A binder for this site has two chemical problems to solve at once: it must satisfy the backbone hydrogen-bonding groups along exposed strand edges, and it must cover the aromatic and aliphatic side chains around them. The target is a phage terminase large subunit family protein from Enterobacteriaceae, possibly a single domain of it.

Target sequence: MHWLISVGASFADSLIMSASTPVHPTDPVMVEWSKSDQRKYFVPCPHCNHEHEIVWANVRFTWTVDPKNGKKIAVSKGAKLHCPKCDKPFTEAQRHTAVANGRWIATRPEVTDYAGFHISRLYSPLTTIEKIVQDFSDSFANFDLQTFYNTSLRFTI

Starting minibinder, 63 residues: MTLELDLTPEQAADMKANPAMQAMLAEVFELLEEHNGDPRILIIMEDTGKSVARREFRERFGQ

This is the structural model for those sequences.
Amino acid sequence: MHWLISVGASFADSLIMSASTPVHPTDPVMVEWSKSDQRKYFVPCPHCNHEHEIVWANVRFTWTVDPKNGKKIAVSKGAKLHCPKCDKPFTEAQRHTAVANGRWIATRPEVTDYAGFHISRLYSPLTTIEKIVQDFSDSFANFDLQTFYNTSLRFTI
Amino acid sequence: MTLELDLTPEQAADMKANPAMQAMLAEVFELLEEHNGDPRILIIMEDTGKSVARREFRERFGQ
């Protein structure tokens, strides 16, 4: 409900976006973010109590090599979130509990007229870290395949 | 452009009762309900697996 309401209720002064790839600071959503108080959600590590945001750099997974084409494939099985201080892994239950005990911190508290909330799928109890890494692996493979077809079609008669 | 996540009423109720969702979204909903238009509110919902893959792809191919 909250996700659906938030997306469908981006009326008045709310902007709700699912940005699949904000790569550049000039992307429109990142320009709006730069004007906001830039709140980030900090969670306590279940092992050492270090408070931190959850970012992709905290996700650990292994790589393998596809024997058919030599390309690297991210392995989603066994992927876990790790604490940036103590490097211990979170179980899914520990991740959910950590998020339940978290808090928003405005990184630009001097901004009082624009509240910005950045919510990554890494916080979501509706998915798993393994599934997010699988989506990463599938998406990367799909982009690479599109590049291959475009190049191959140009040189095929 | 608005991305909608379709939830059944049961799924929405489960999300409302979920402690992690309640904690993370409580401040957002307080602002939406009590501060009509002041402050302005931006919510970025990042589809992290896809977003990171696209970011790495652009770095490799200049897009």

All structures here are computed, and every verdict on binding is a prediction from a modeled interface, not a measurement. Each mutant is compared with the parent, the best design so far. Substituted residues belong to the binder, and the partners they touch belong to the target.

We begin with L42H/F57I. Leu42, on the binder's second strand, lies against Glu32, Trp33 and Tyr114, while Phe57, in its third helix, meets Phe143 and Asp144. The mutant ranks worse. His42 adds a hydrogen bond to the Val29 backbone, and Ile57 touches Phe140 and Phe143. Either partly burying a polar ring or losing an aromatic face could be the cost.

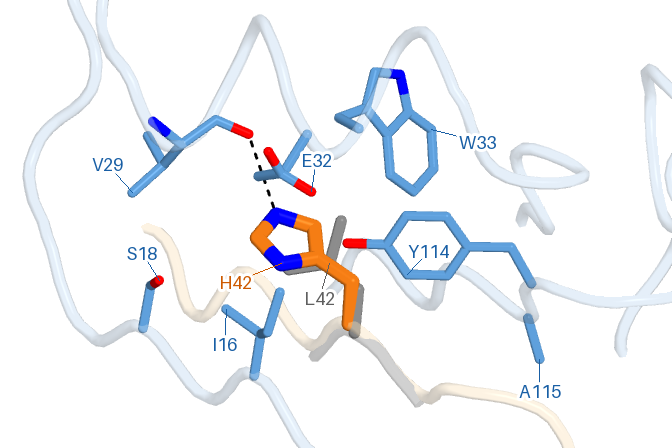
L42H, with the old side chain gray, the new one orange, and target residues including Val29, Trp33 and Tyr114 blue. Each close-up shows one of several predicted models, with close polar atoms joined by dashes; the text follows the consensus of the predictions, so the two can differ.

In V28I/T48L, Val28 of the second helix touches Phe117, and Thr48 of the third touches Leu122 and hydrogen-bonds to Ser120 and the Arg121 backbone. This mutant ranks far better and becomes the parent. Ile28 stays on Phe117, and Leu48 rests on Ser120 and Leu122 without those bonds. The binder shifts, bringing its Asp14, Ala17 and Asn18 to target Ser124, Leu126 and Tyr123. That resettling may matter more than either local contact.

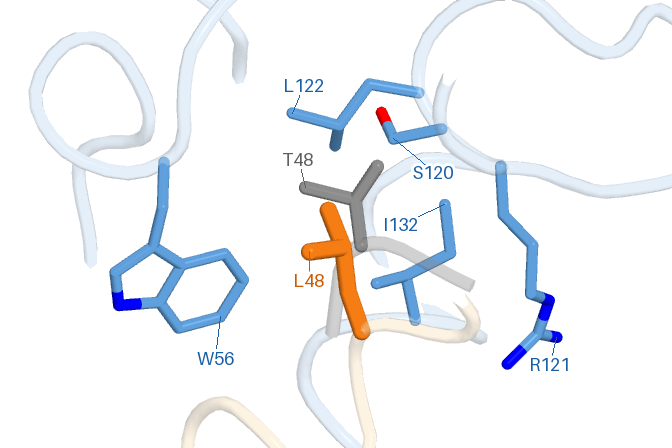
T48L beside target Ser120, Arg121 and Leu122.

A23S/E56D alters Ala23, which grazes Tyr41 and Trp104 from the second helix, and Glu56, which leans on Phe136 and Phe140. The ranking hardly moves. Ser23 remains marginal and the shorter Asp56 scarcely reaches Phe140, suggesting that Glu56 contributes little.

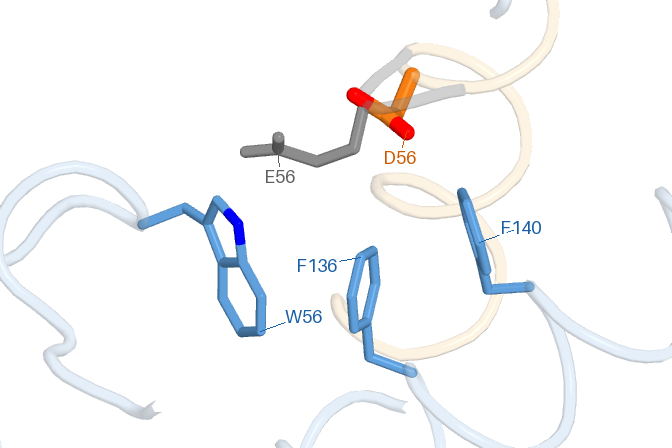
E56D near target Trp56, Phe136 and Phe140.

T2Q/P19K replaces Thr2, which brushes Val7, and Pro19, which starts the second helix against Val99 and Ala100. The pair is predicted to be very harmful. Gln2 has no stable partner, Lys19 only skims Ala100, and the shifted binder loses the contacts recently gained by its residues 14, 17 and 18. A long cationic side chain may fit poorly at position 19.

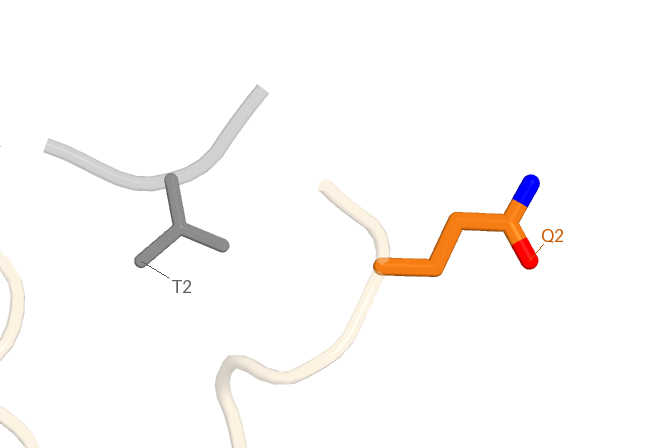
T2Q, with the parent laid onto the mutant's pose and no target residue close enough to draw.

A53S/F61W changes the third helix, where Ala53 nestles among Phe136, Ser139 and Phe140 and Phe61 has no lasting contact. It ranks far worse. Ser53 leaves that niche, Trp61 lands on Trp56 and Phe136, and binder residues 14, 17 and 18 again lose contacts. The hydroxyl may suit the aromatic niche badly, or the indole may pull the helix away.

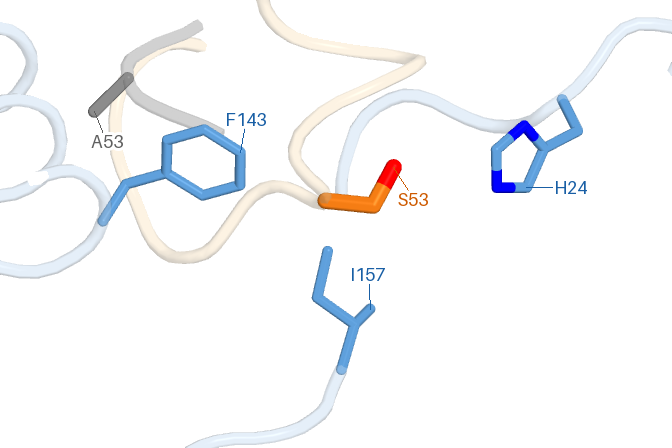
A53S near target His24 and Phe143, with the parent laid onto the mutant's pose.

Now consider P19R/Q22H, where Pro19 contacts Val99 and Ala100 and Gln22 just reaches Trp3. The mutant ranks far worse. It cannot be placed reliably on the target, so contacts offer no explanation, although a positive charge at position 19 is again a suspect.

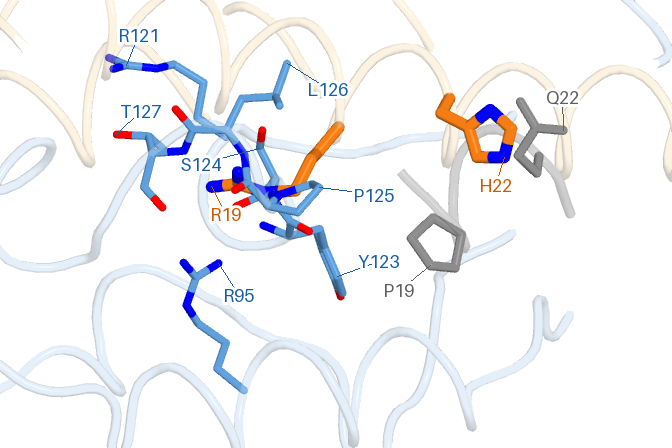
P19R/Q22H laid onto the parent's pose, near target Arg95, Tyr123 and Pro125.

D14E/A53L lengthens Asp14, which hydrogen-bonds to Ser124 from the first helix, and enlarges Ala53 against Phe136, Ser139 and Phe140. These substitutions are predicted to be strongly harmful, and no dependable pose emerges. Leucine plausibly overfills the niche, though Glu14 may share the blame.

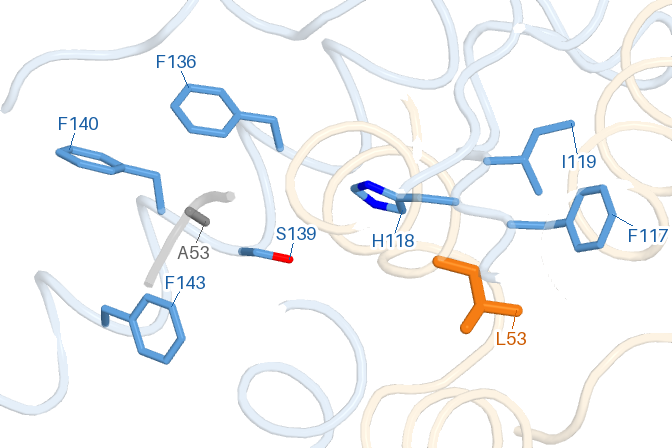
A53L laid onto the parent's pose, beside target Phe136, Ser139 and Phe140.

In A23I/P39I, Ala23 only grazes Tyr41 and Trp104, and Pro39, in the loop before the second strand, has no consistent partner. The mutant ranks better, and both substitutions carry forward. Ile23 now packs against both rings, Ile39 meets Asp113, and binder Arg40 gains a backbone hydrogen bond to Asp113, while binder Ile41 leaves Phe117. Fuller aromatic coverage and longer strand pairing could each explain the gain.

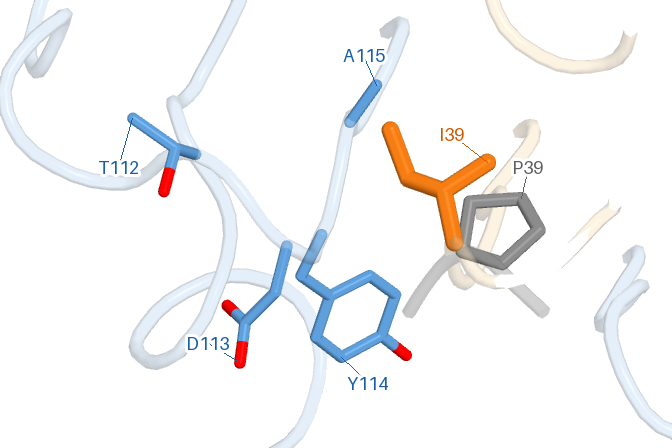
P39I beside target Thr112, Asp113 and Tyr114.

A17K/I41L changes Ala17, which touches Leu126, and Ile41, which touches Leu15 and pairs with the backbone of Ser14 and Ile16. It ranks far worse than the new parent. Lys17 keeps its contact, but Leu41 merely brushes Tyr114 and Ala115, and binder Glu46 loses its backbone bond to Arg121. The damage may come from the overall shift in pose, which either substitution could cause.

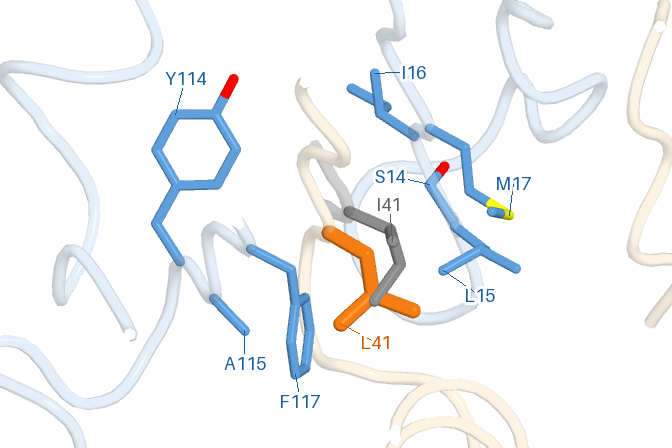
I41L among target Leu15, Ile16, Tyr114 and Ala115.

For T2E/V52A, note that Thr2 now touches Ser6 and bonds to the Val7 backbone, while Val52 sits against Trp56 and Phe136. The pair is predicted to be harmless. Glu2 keeps Ser6 but drops the bond, and Ala52 still reaches both rings, so neither that bond nor valine's bulk seems essential.

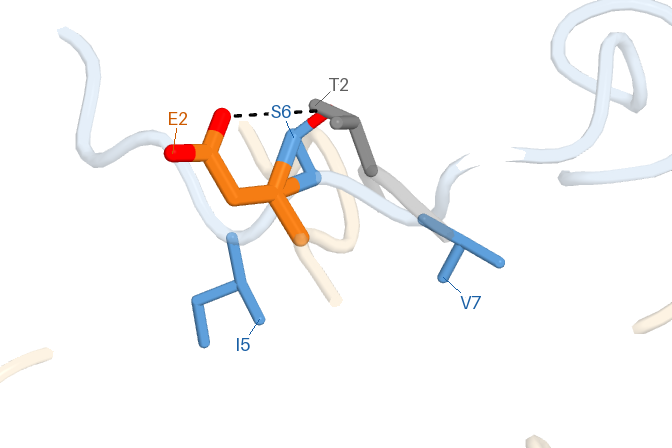
T2E alongside target Ile5, Ser6 and Val7.

P19Q/L48V replaces Pro19, resting on Ala100, and Leu48, resting on Ser120 and Leu122. Mutant and parent rank about equally. Both new residues keep those contacts, and Val48 adds Trp56. Apparently the proline ring is dispensable when its replacement is neutral glutamine, and position 48 accepts a smaller branched group.

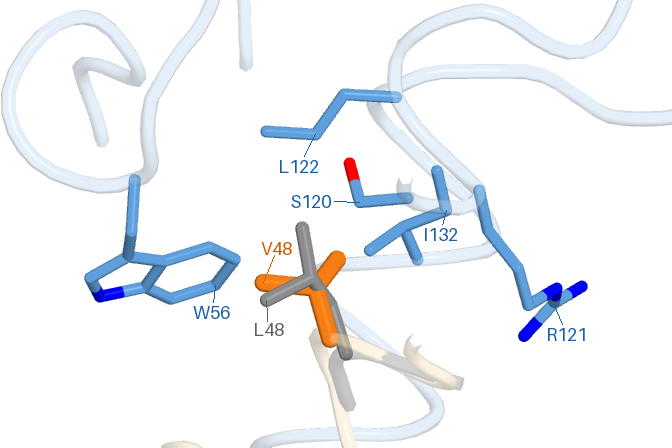
L48V near target Trp56, Ser120 and Leu122.

In N18A/S51Q, the loop residue Asn18 hydrogen-bonds to the Tyr123 backbone and touches Pro125, while Ser51 lies against Thr21. The result ranks far worse, with no trustworthy placement. Alanine cannot make that side-chain bond and glutamine may crowd Thr21, but the two effects cannot be separated.

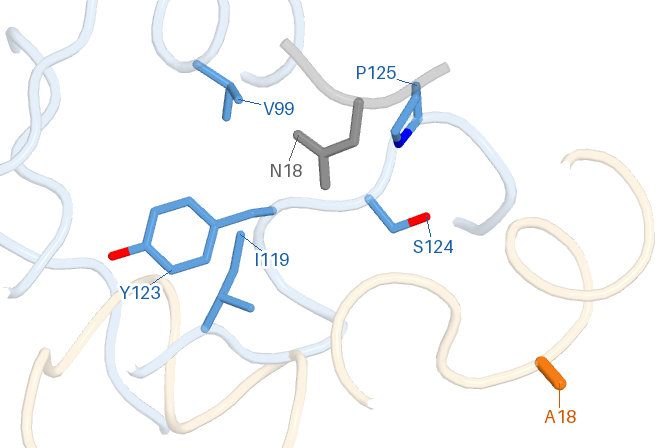
N18A laid onto the parent's pose, by target Tyr123, Ser124 and Pro125.

M1Q/L48T changes Met1, which touches Phe11, and restores threonine where Leu48 meets Ser120 and Leu122. This is predicted to be harmless. Gln1 makes no lasting contact, while Thr48 recovers its original hydrogen bonds and touches Trp56 and Leu122. Polar bonding seems to serve about as well as leucine's packing, hinting that the earlier large gain owes something to Ile28.

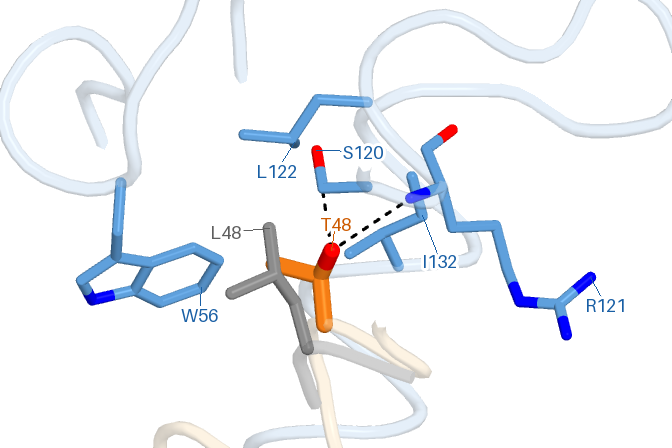
L48T beside target Ser120, Arg121 and Leu122.

L7Y/L48W puts aromatic rings in place of Leu7, a loop residue on Met17, and Leu48, on Ser120 and Leu122. The mutant ranks far worse and its pose is uncertain. Tryptophan may be too large for a space that accepts threonine, valine and leucine, though Tyr7 could also interfere.

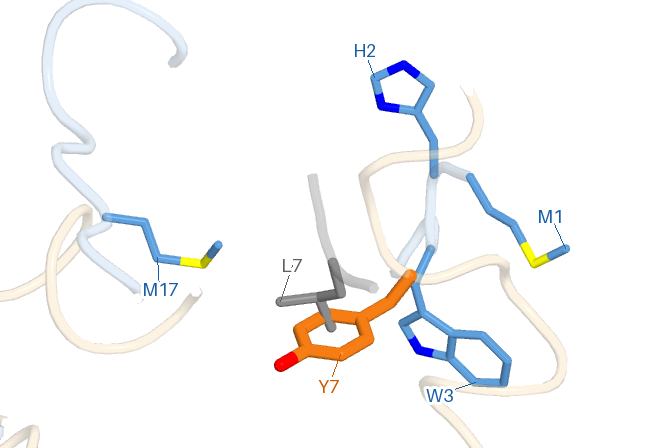
L7Y laid onto the parent's pose, near target Trp3 and Met17.

F29K/G49A involves Phe29, lightly touching Ile5, and Gly49, lightly touching Arg121 and the target helix around Asp135. The ranking is essentially unchanged. Lys29 has no steady partner and Ala49 settles against Asp135, so both positions probably have some room to vary.

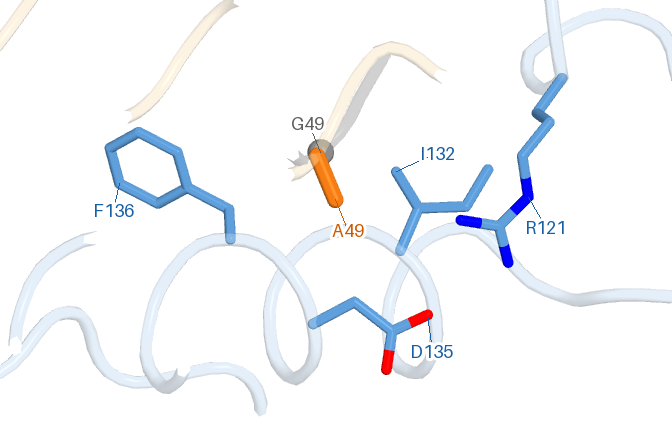
G49A near target Arg121, Asp135 and Phe136.

In I44F/D47S, Ile44 packs against Val29, Trp33 and His118 while its backbone pairs with Phe117 and Ile119, and Asp47 forms a salt bridge with Arg121. The change is predicted to be very harmful, leaving no reliable model of the complex. Serine cannot supply the charge, and phenylalanine may wedge the paired strands apart.

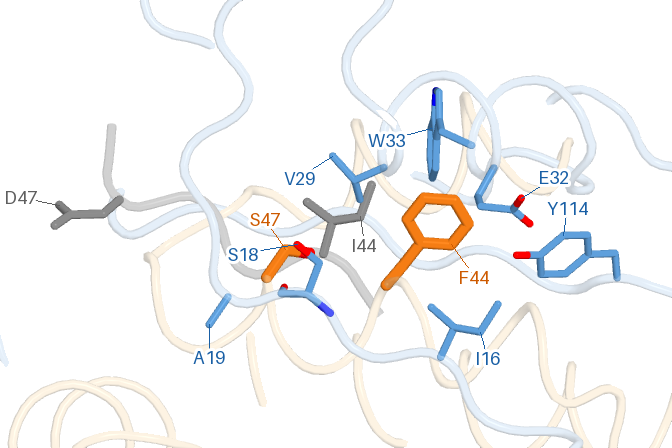
I44F/D47S laid onto the parent's pose, with target Val29, Glu32 and Trp33.

I41W/F57Y replaces Ile41, which lies along Ser14, Leu15 and Ile16, and Phe57, which covers Phe140, Phe143, Asp144 and Thr147. It ranks level with the parent, which is retained. Trp41 trades backbone pairing for packing on Ser14 and Ile16 and a hydrogen bond to Ser14. Tyr57 keeps the aromatic contacts and hydrogen-bonds to Thr147. Gains and losses appear to balance.

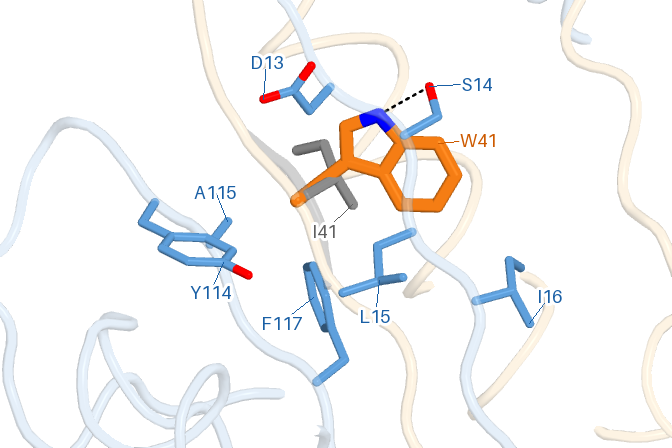
I41W beside target Ser14, Leu15 and Ile16.

The best design overall is A23I/V28I/P39I/T48L, which ranks far better than the start and has a confidently predicted interface.

Final sequence: MTLELDLTPEQAADMKANPAMQIMLAEIFELLEEHNGDIRILIIMEDLGKSVARREFRERFGQ

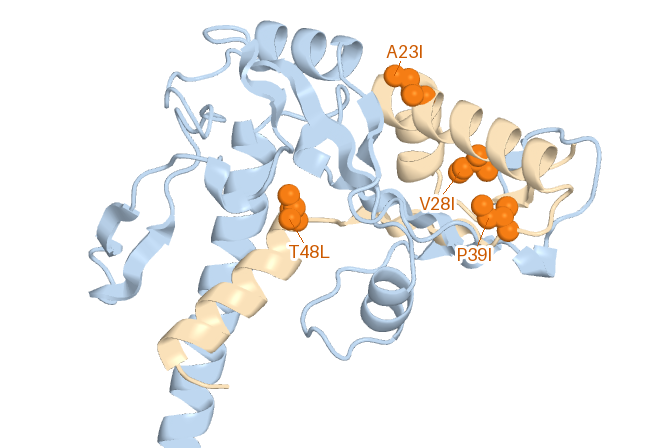
The final complex, with the target pale blue, the binder pale orange and the side chains that differ from the start as orange spheres.

The predictions favor a binder whose residues 40 to 46 form a strand paired on both sides, with target Ser14 to Ser18 and Asp113 to Arg121. Aliphatic side chains at binder positions 42 and 44 cover target Trp33, and an acid at 47 meets target Arg121. Isoleucines at binder positions 23, 28 and 39 are favored against target Tyr41 and Trp104, Phe117, and Asp113, respectively. The binder's third helix does best with a modest branched residue at 48, alanine at 53 and an aromatic ring at 57, and its Asp14 and Asn18 are worth keeping for their hydrogen bonds.

Because the substitutions come in pairs, the warnings are tentative. The predictions favor avoiding positive charge at binder positions 17 and 19, leucine at 41, histidine at 42, large rings at 44 and 48, and anything bulkier or more polar than alanine at 53.